Researcher: The target is a lysozyme inhibitor LprI N-terminal domain-containing protein from unclassified Candidatus Rokubacteria, possibly just one domain of it: MNTPGMTLVVLGLTAFCNSGASDGRLTSAQPGPITCALDPGGVRYQRPCEAQFASSAANIKAKASVLQKVGVELGLSRDKIAEVADKTLNSVAWLRDLCADWNACAISQDAYQERKTRLVAIEDNFYSLARQAEKLRQAGTTKSVSDPAVRDLEARFAVHVAEASRLAPGR

The starting design is an 85-residue minibinder: SKELVRQMKAALLEALEDILEIAEEMGLDPIANKVKELMEALEKAKTAEDVMEVSDKFDELLNFLIDGDYENVDKEFNVDLDFDN

Predicted structure:
């Protein structure tokens, strides 16, 4: 006898045993928790630190390319724009480091959230700088731009660099 | 100019393609599906403003990755961009 019930049971067990393989389904592939005494209940769910870093870095680089092209049309310094982008990428790298601390149970939830909030704010501010530059470009019909508005954007670049630099570890 | 918009779209498309590859390798279907929607919206973008709207939505999606909140992407994140087509 080769009943369908025997076959189904074997297939079900096989599928269950293989559910942890990277088969491409989110609902079946969530990373397992780790023991973490810093969290309520003693467990912590891991995060994909390298995917997170790659995602953020790619987006920052794309926006930095946009900012370079737009900023040159406004007469902004290429070196200053590059510095703003570089300091923003540093904060993304520190977010990856923070994520690693989370996965290692090396940081409490409150401390993690506090530092994440500050580092994410650097990314958000960079996006705001890129948006401001594009608005200024769109306002100029003769390629001349208002000196006060461009100067304000340059001042925001300097503040951004200083704020991003203050978040460096061990400072 | 039309050249600026083309360059903006190319840079953002490269970033979207990188994230799609990562999401597919990791089996993060909710993320991958939303990235595909953003890529479709980007194809329809005609102005620098359109591209920046796609970029802003992409930023929102990346926050779900940072927070590890994959279960809520379908419920809380909508691309819903309509460029005067």
């Amino acid at each position: 006898m080769n009943t369908p019930g025997m076959t189904l049971v074997v297939l079900g067990l096989t599928a269950f045993c293989n559910s942890g393989a990277s088969d491409g389904r989110l609902t079946s592939a969530q990373p397992g928790p780790i023991t973490c005494a810093l969290d309520p209940g003693g467990v912590r769910y891991q995060r994909p630190c390298e995917a997170q870093f790659a995602s953020s870095a790619a987006n920052i680089k794309a926006k930095a390319s946009v900012l370079q092209k737009v900023g040159v049309e406004l007469g902004l310094s290429r070196d200053k724009i590059a510095e703003v982008a570089d300091k923003t990428l540093n904060s993304v790298a520190w977010l990856r480091d923070l994520c690693a601390d989370w996965n290692a149970c090396a940081i409490s939830q409150d401390a993690y959230q506090e530092r994440k909030t500050r580092l994410v704010a650097i990314e958000d501010n960079f996006y705001s700088l890129a948006r401001q530059a594009e608005k200024l470009r769109q306002a100029g019909t003769t390629k001349s731009v208002s000196d006060p508005a461009v100067r304000d954007l340059e001042a925001r670049f300097a503040v951004h660099v200083a704020e991003a630099s203050r978040l460096a570890p061990g400072r | 100019s039309k050249e600026l918009v083309r360059q903006m779209k190319a840079a953002l498309l490269e970033a979207l393609e990188d994230i799609l590859e990562i999401a597919e390798e990791m089996g993060l279907d909710p993320i991958a599906n939303k990235v595909k929607e953003l890529m479709e919206a980007l194809e329809k973008a005609k102005t620098a403003e359109d591209v920046m709207e796609v970029s802003d939505k992409f930023d929102e999606l990346l926050n779900f990755l940072i927070d590890g909140d994959y279960e809520n992407v379908d419920k809380e994140f909508n691309v819903d961009l309509d460029f005067d087509n």

How does it sit?

Modeller: It lays its first and third helices against a mostly helical surface. Helix 1 makes largely nonpolar contacts, running from binder L4 near target V70 to binder M26 at target P48. Helix 3 mixes packing with polar bonds, including salt bridges from binder D56 and D67 to target R131 and K116. All structures and outcomes here are model predictions, untested by experiment.

Researcher: Assume L28->N goes into this design, our first parent. Is binding predicted to drop?

Modeller: Yes, it's predicted to drop. Binder L28 is a loop residue with no lasting target contact, and the mutant has no reliable placement. The leucine may support the binder's own fold, but the contacts don't explain the result.

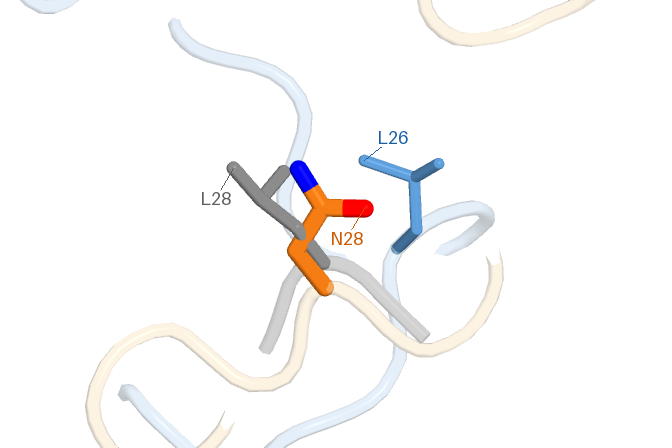
L28->N overlaid on the parent's pose near target L26, with the old side chain gray, the new one orange and target residues blue. Dashes in these pictures mark polar contacts in a single prediction; the discussion ignores those that don't recur across predictions.

Researcher: Does G27->F favour binding or disfavour it?

Modeller: The prediction disfavours it. Binder G27, in the same loop, makes no regular contact either, and the mutant's position is uncertain. Glycine allows backbone angles that phenylalanine resists, so the turn may suffer.

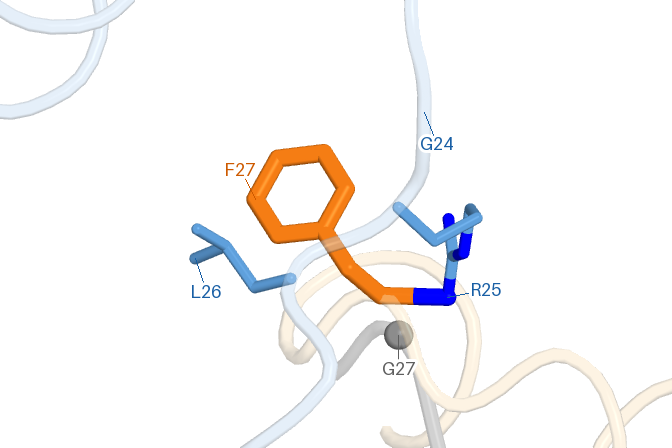
G27->F with target G24, R25 and L26.

Researcher: How would you categorise E49->K/D59->N?

Modeller: As affinity-reducing, by prediction. Both lie in helix 3, where binder E49 grazes target E134 and Q138, and binder D59 hydrogen-bonds to target N59 and rests against Y127. The mutant doesn't dock convincingly. Removing two acids from a helix facing target K63 and R131 could be costly, though I can't separate the mutations.

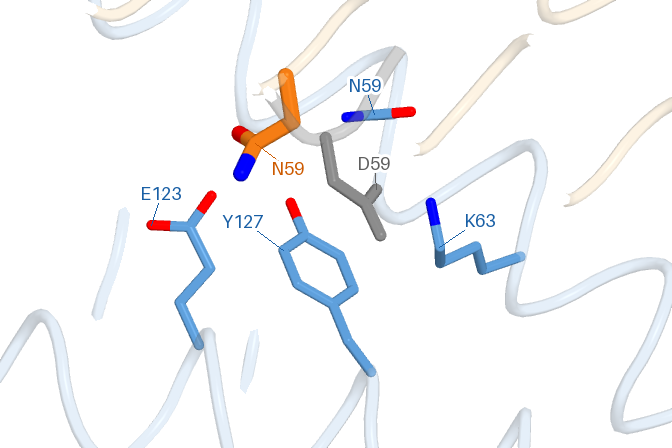
D59->N with target N59, K63, E123 and Y127.

Researcher: With Y70->D, is binding expected to fall?

Modeller: Yes, a fall is expected. Binder Y70, in the loop after helix 3, only brushes target P48, and no dependable pose emerges with aspartate. A ring suits proline better than a charge does, but so light a contact is a thin explanation.

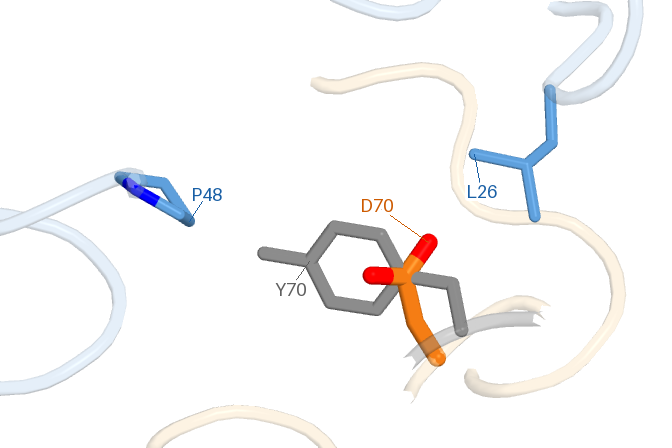
Y70->D overlaid on the parent's pose, with target L26 and P48.

Researcher: Does L28->I/I66->V help or hinder?

Modeller: It hinders predicted binding. Binder I66, near the end of helix 3, leans on target Q52, while binder L28 has no stable partner. The mutant's placement is unresolved. Valine may fall short of the target, or isoleucine may disturb the loop.

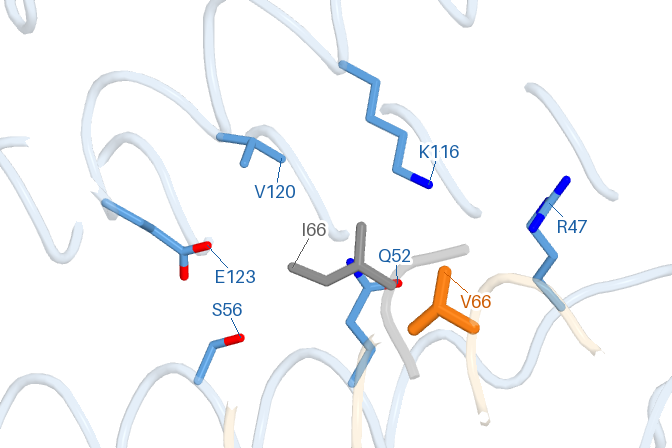
I66->V with target R47, Q52, K116 and V120.

Researcher: Categorise A48->K/D59->E for me.

Modeller: Predicted to be affinity-reducing. Binder A48, early in helix 3, touches target E134, so lysine could in principle form a salt bridge. However, the mutant gives no trustworthy pose, and it also lengthens the acid that bonds to target N59. Either could matter.

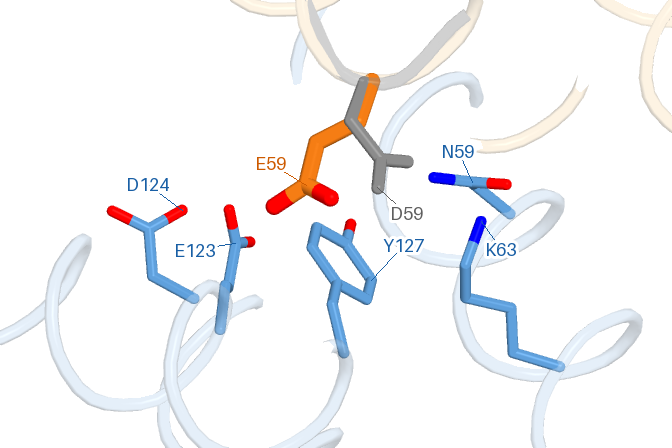
D59->E overlaid on the parent's pose, with target N59, K63 and Y127.

Researcher: Assume D59->E alone. Does predicted binding drop?

Modeller: Yes, it drops in the model, again without a clear pose. The charge is unchanged, so I infer that the extra methylene fits poorly between target N59 and Y127. This mutation could account for the previous result, leaving A48->K unjudged.

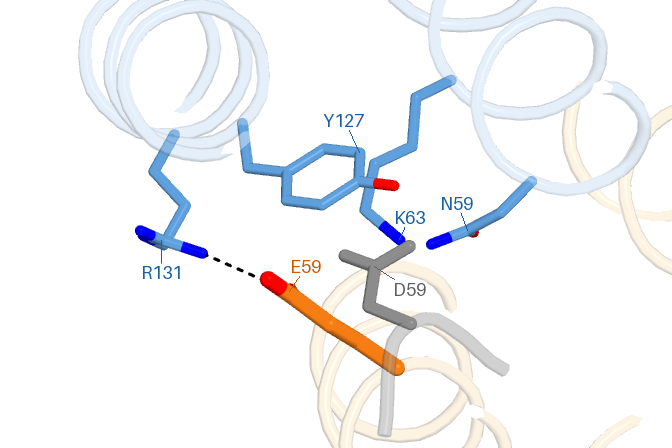
D59->E with target N59, K63, Y127 and R131.

Researcher: Is M52->V favourable or unfavourable?

Modeller: Unfavourable for predicted binding. Binder M52 reaches from helix 3 to target A130 and R131, and the valine mutant can't be placed with confidence. Valine is shorter and less comfortable in a helix, so it plausibly covers that patch less well.

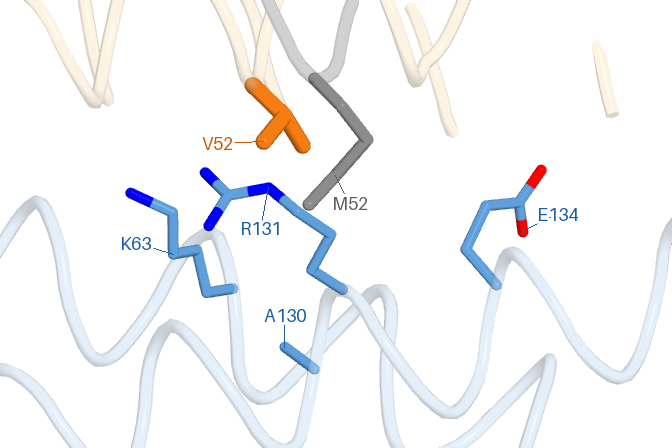
M52->V with target A130, R131 and E134.

Researcher: Which category does L4->V fall into?

Modeller: Affinity-reducing, the model says. Binder L4, at the start of helix 1, nestles among target K69, V70 and R137. The mutant's pose is unreliable, but valine may be too short to reach the hydrocarbon stems of lysine and arginine.

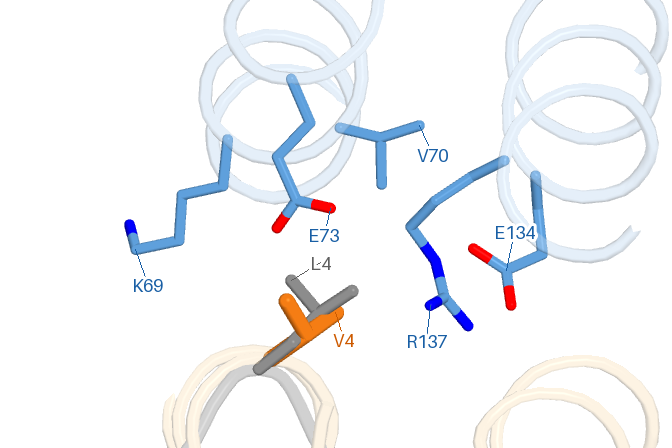
L4->V overlaid on the parent's pose, with target K69, V70 and R137.

Researcher: Suppose S55->A is introduced. Is binding predicted to weaken?

Modeller: Yes, it's predicted to weaken. Binder S55, in helix 3, hydrogen-bonds to target K63 through both backbone and side chain. The mutant finds no settled position, perhaps because alanine lacks the hydroxyl.

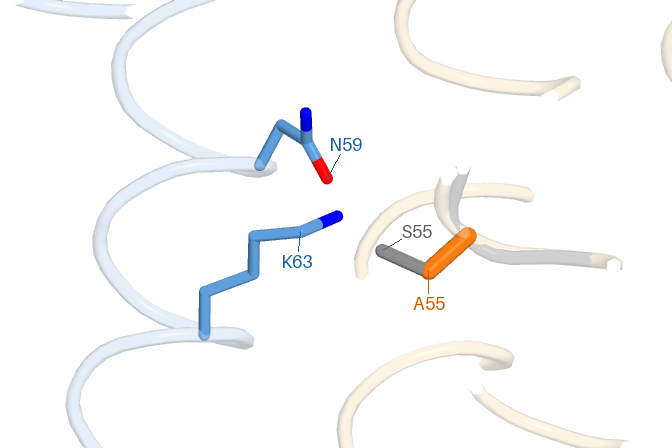
S55->A overlaid on the parent's pose, with target N59 and K63.

Researcher: Does D56->R/Y70->D favour binding?

Modeller: It's computed to disfavour it, and no credible pose results. Arginine replaces binder D56's salt bridge to target R131 with a potential repulsion. Still, Y70->D was unfavourable alone, so the arginine's share is unknown.

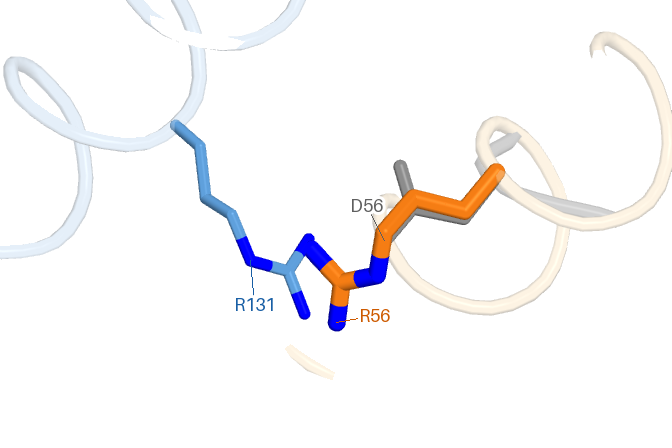
D56->R overlaid on the parent's pose, with target R131.

Researcher: How do you classify E53->D?

Modeller: Affinity-enhancing, as predicted. Binder E53 in helix 3 has no consistent partner, whereas aspartate forms a salt bridge with target R131. The shorter side chain may hold its charge in a better spot. The pose also shifts: binder I66 gains backbone hydrogen bonds with target R47 and Y112, and binder D67 bonds to target Q113, while binder A11 and A15 lose their contacts. This mutant becomes the parent.

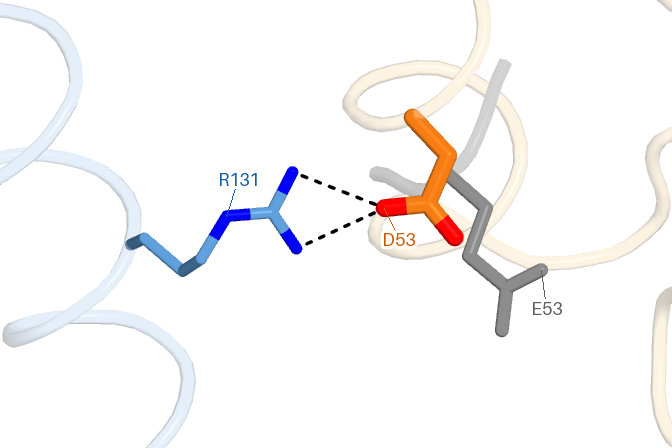
E53->D with target R131.

Researcher: Assume L62->D is added. Is binding predicted to drop?

Modeller: No, it's predicted to rise sharply. Binder L62 in helix 3 merely rests against target S55. Aspartate hydrogen-bonds to target S55, S56 and Y127, and to the backbone of S56. This pocket of hydroxyls apparently suits a small hydrogen-bond acceptor, despite the like charge of target E123 nearby.

The pose shifts again, bringing binder L4, Q7 and A11 against target R137, K69 and A62. Some polar links go, including binder D56 to target K63 and binder D59 to target Y127. The parent now carries E53->D/L62->D.

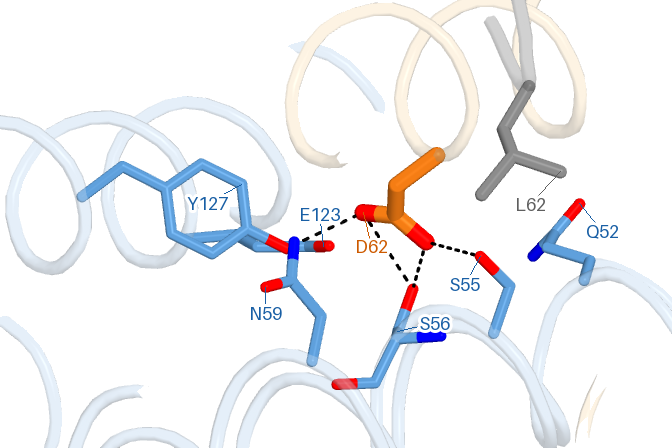
L62->D with target S55, S56, E123 and Y127.

Researcher: Does M26->R/I66->M work for binding or against it?

Modeller: Against it, in the prediction. At the end of helix 1, arginine gains a salt bridge with target D23 and still touches E50, but gives up methionine's contacts with P48 and A51. Binder M66 keeps the backbone bond to target R47 and the contact with Q52, but trades K116 and V120 for L95. Binder I22 and L65 also leave target A51. The lost packing seems to outweigh the new bridge, though neither mutation is isolated.

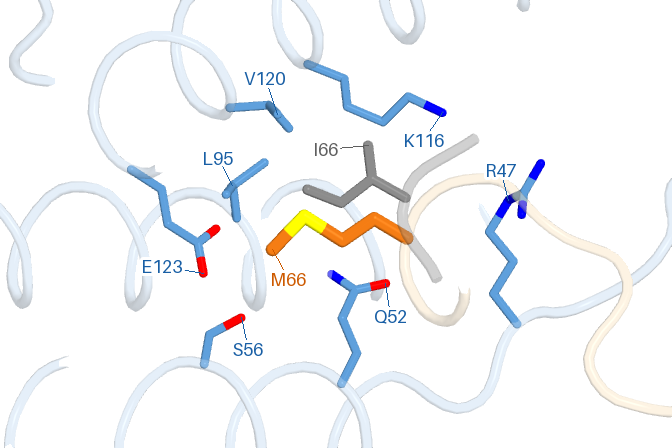
I66->M with target R47, Q52, L95, K116 and V120.

Researcher: Categorise I19->V/E25->F.

Modeller: Predicted affinity-enhancing. Both are in helix 1. Binder I19 touches target S55 and A58, and valine keeps only S55. Binder position 25 has no persistent target contact before or after, and binder L65 loses target A51. The contacts don't account for the gain, so neither mutation gets individual credit. Both join the parent.

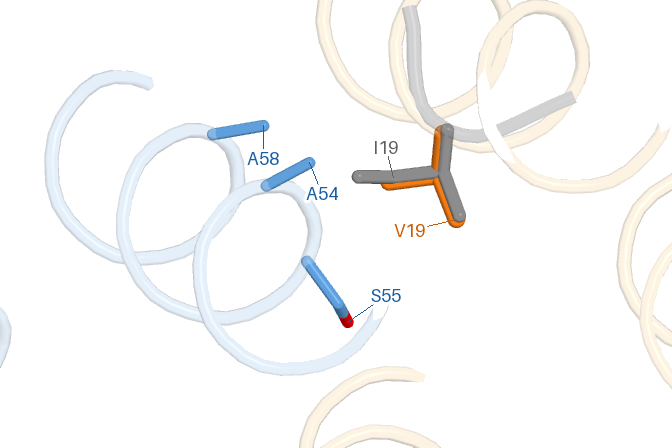
I19->V with target A54, S55 and A58.

Researcher: If A11->F is introduced, should binding drop?

Modeller: No, it's predicted to stay about level. Binder A11 in helix 1 meets target A62, and phenylalanine extends that to S65, V66 and K69. Further along, binder M26 loses target P48, which may offset the added surface. The parent keeps alanine.

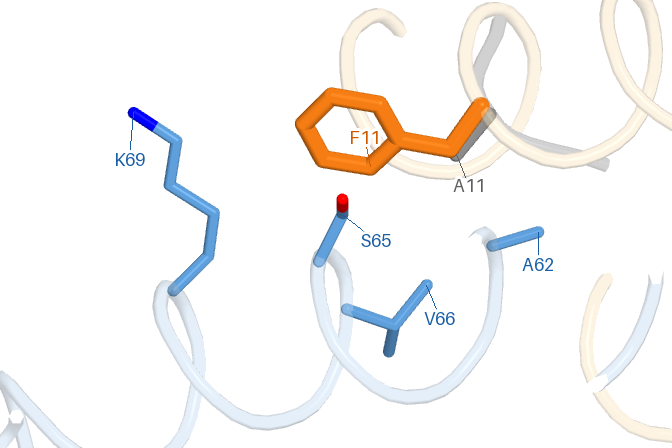
A11->F with target A62, S65, V66 and K69.

Researcher: Does L12->I favour binding or disfavour it?

Modeller: Neither, it seems from the prediction. Both side chains only skim target A62 from helix 1, so rearranging the branch probably changes little. The parent stays as it is.

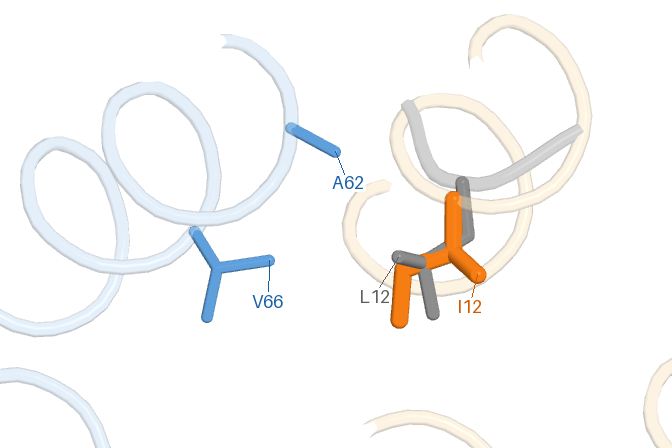
L12->I with target A62 and V66.

Researcher: And how would you categorise V19->I/D62->L?

Modeller: Strongly affinity-reducing, by prediction. Binder position 19 touches target S55 either way. Leucine at binder position 62 does too, but forfeits the hydrogen bonds to target S55, S56 and Y127. Binder N63 and L65 lose their bonds to target D124 and R47, and a few gains elsewhere, such as binder D59 to target Y127, don't appear to compensate. Since L62->D alone gave a large predicted gain, its reversal is probably the main cause, although V19->I may contribute.

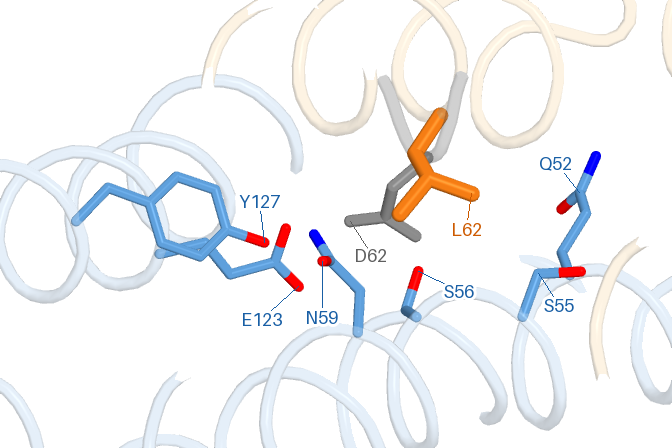
D62->L with target S55, S56, E123 and Y127.

Researcher: Which design comes out best overall?

Modeller: The one carrying I19->V/E25->F/E53->D/L62->D. It's predicted to bind far better than the start, with a confidently modelled interface.

Its sequence is: SKELVRQMKAALLEALEDVLEIAEFMGLDPIANKVKELMEALEKAKTAEDVMDVSDKFDELDNFLIDGDYENVDKEFNVDLDFDN

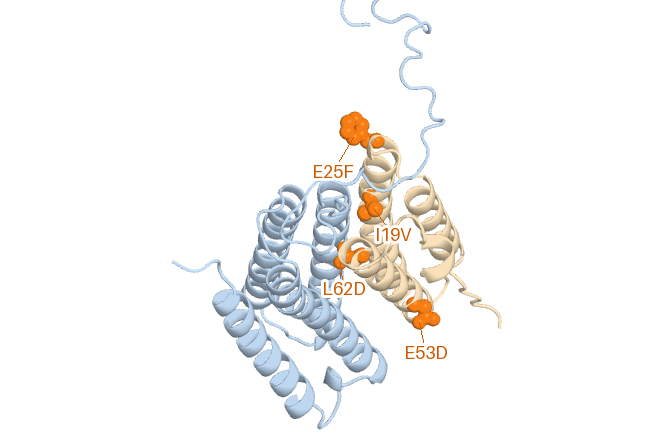
The whole final complex, with the target pale blue, the binder pale orange and side chains that differ from the start as orange spheres.

Researcher: So what does this target want from a binder?

Modeller: The predictions favour short polar side chains along helix 3. The clearest case is aspartate at binder position 62, among target S55, S56 and Y127. Binder D53 and D56 pair with target R131, binder S55 and D59 engage target K63, and binder D67 pairs with target K116.

They also favour nonpolar packing around that polar core: binder L4 against target K69 and R137, binder M26 against target P48 and A51, binder M52 against target R131, and binder I66 against target Q52 and V120. Binder positions 11 and 12 tolerate the nonpolar swaps tried, while V19 and F25 are supported only as a pair.

The predictions argue against leucine at binder position 62, glutamate at 59, alanine at 55 and valine at 4 or 52, and against G27->F, L28->N and Y70->D in the loops. Apart from position 62, those warnings come from mutants of the starting design that lack a reliable pose, so their structural reasons remain tentative.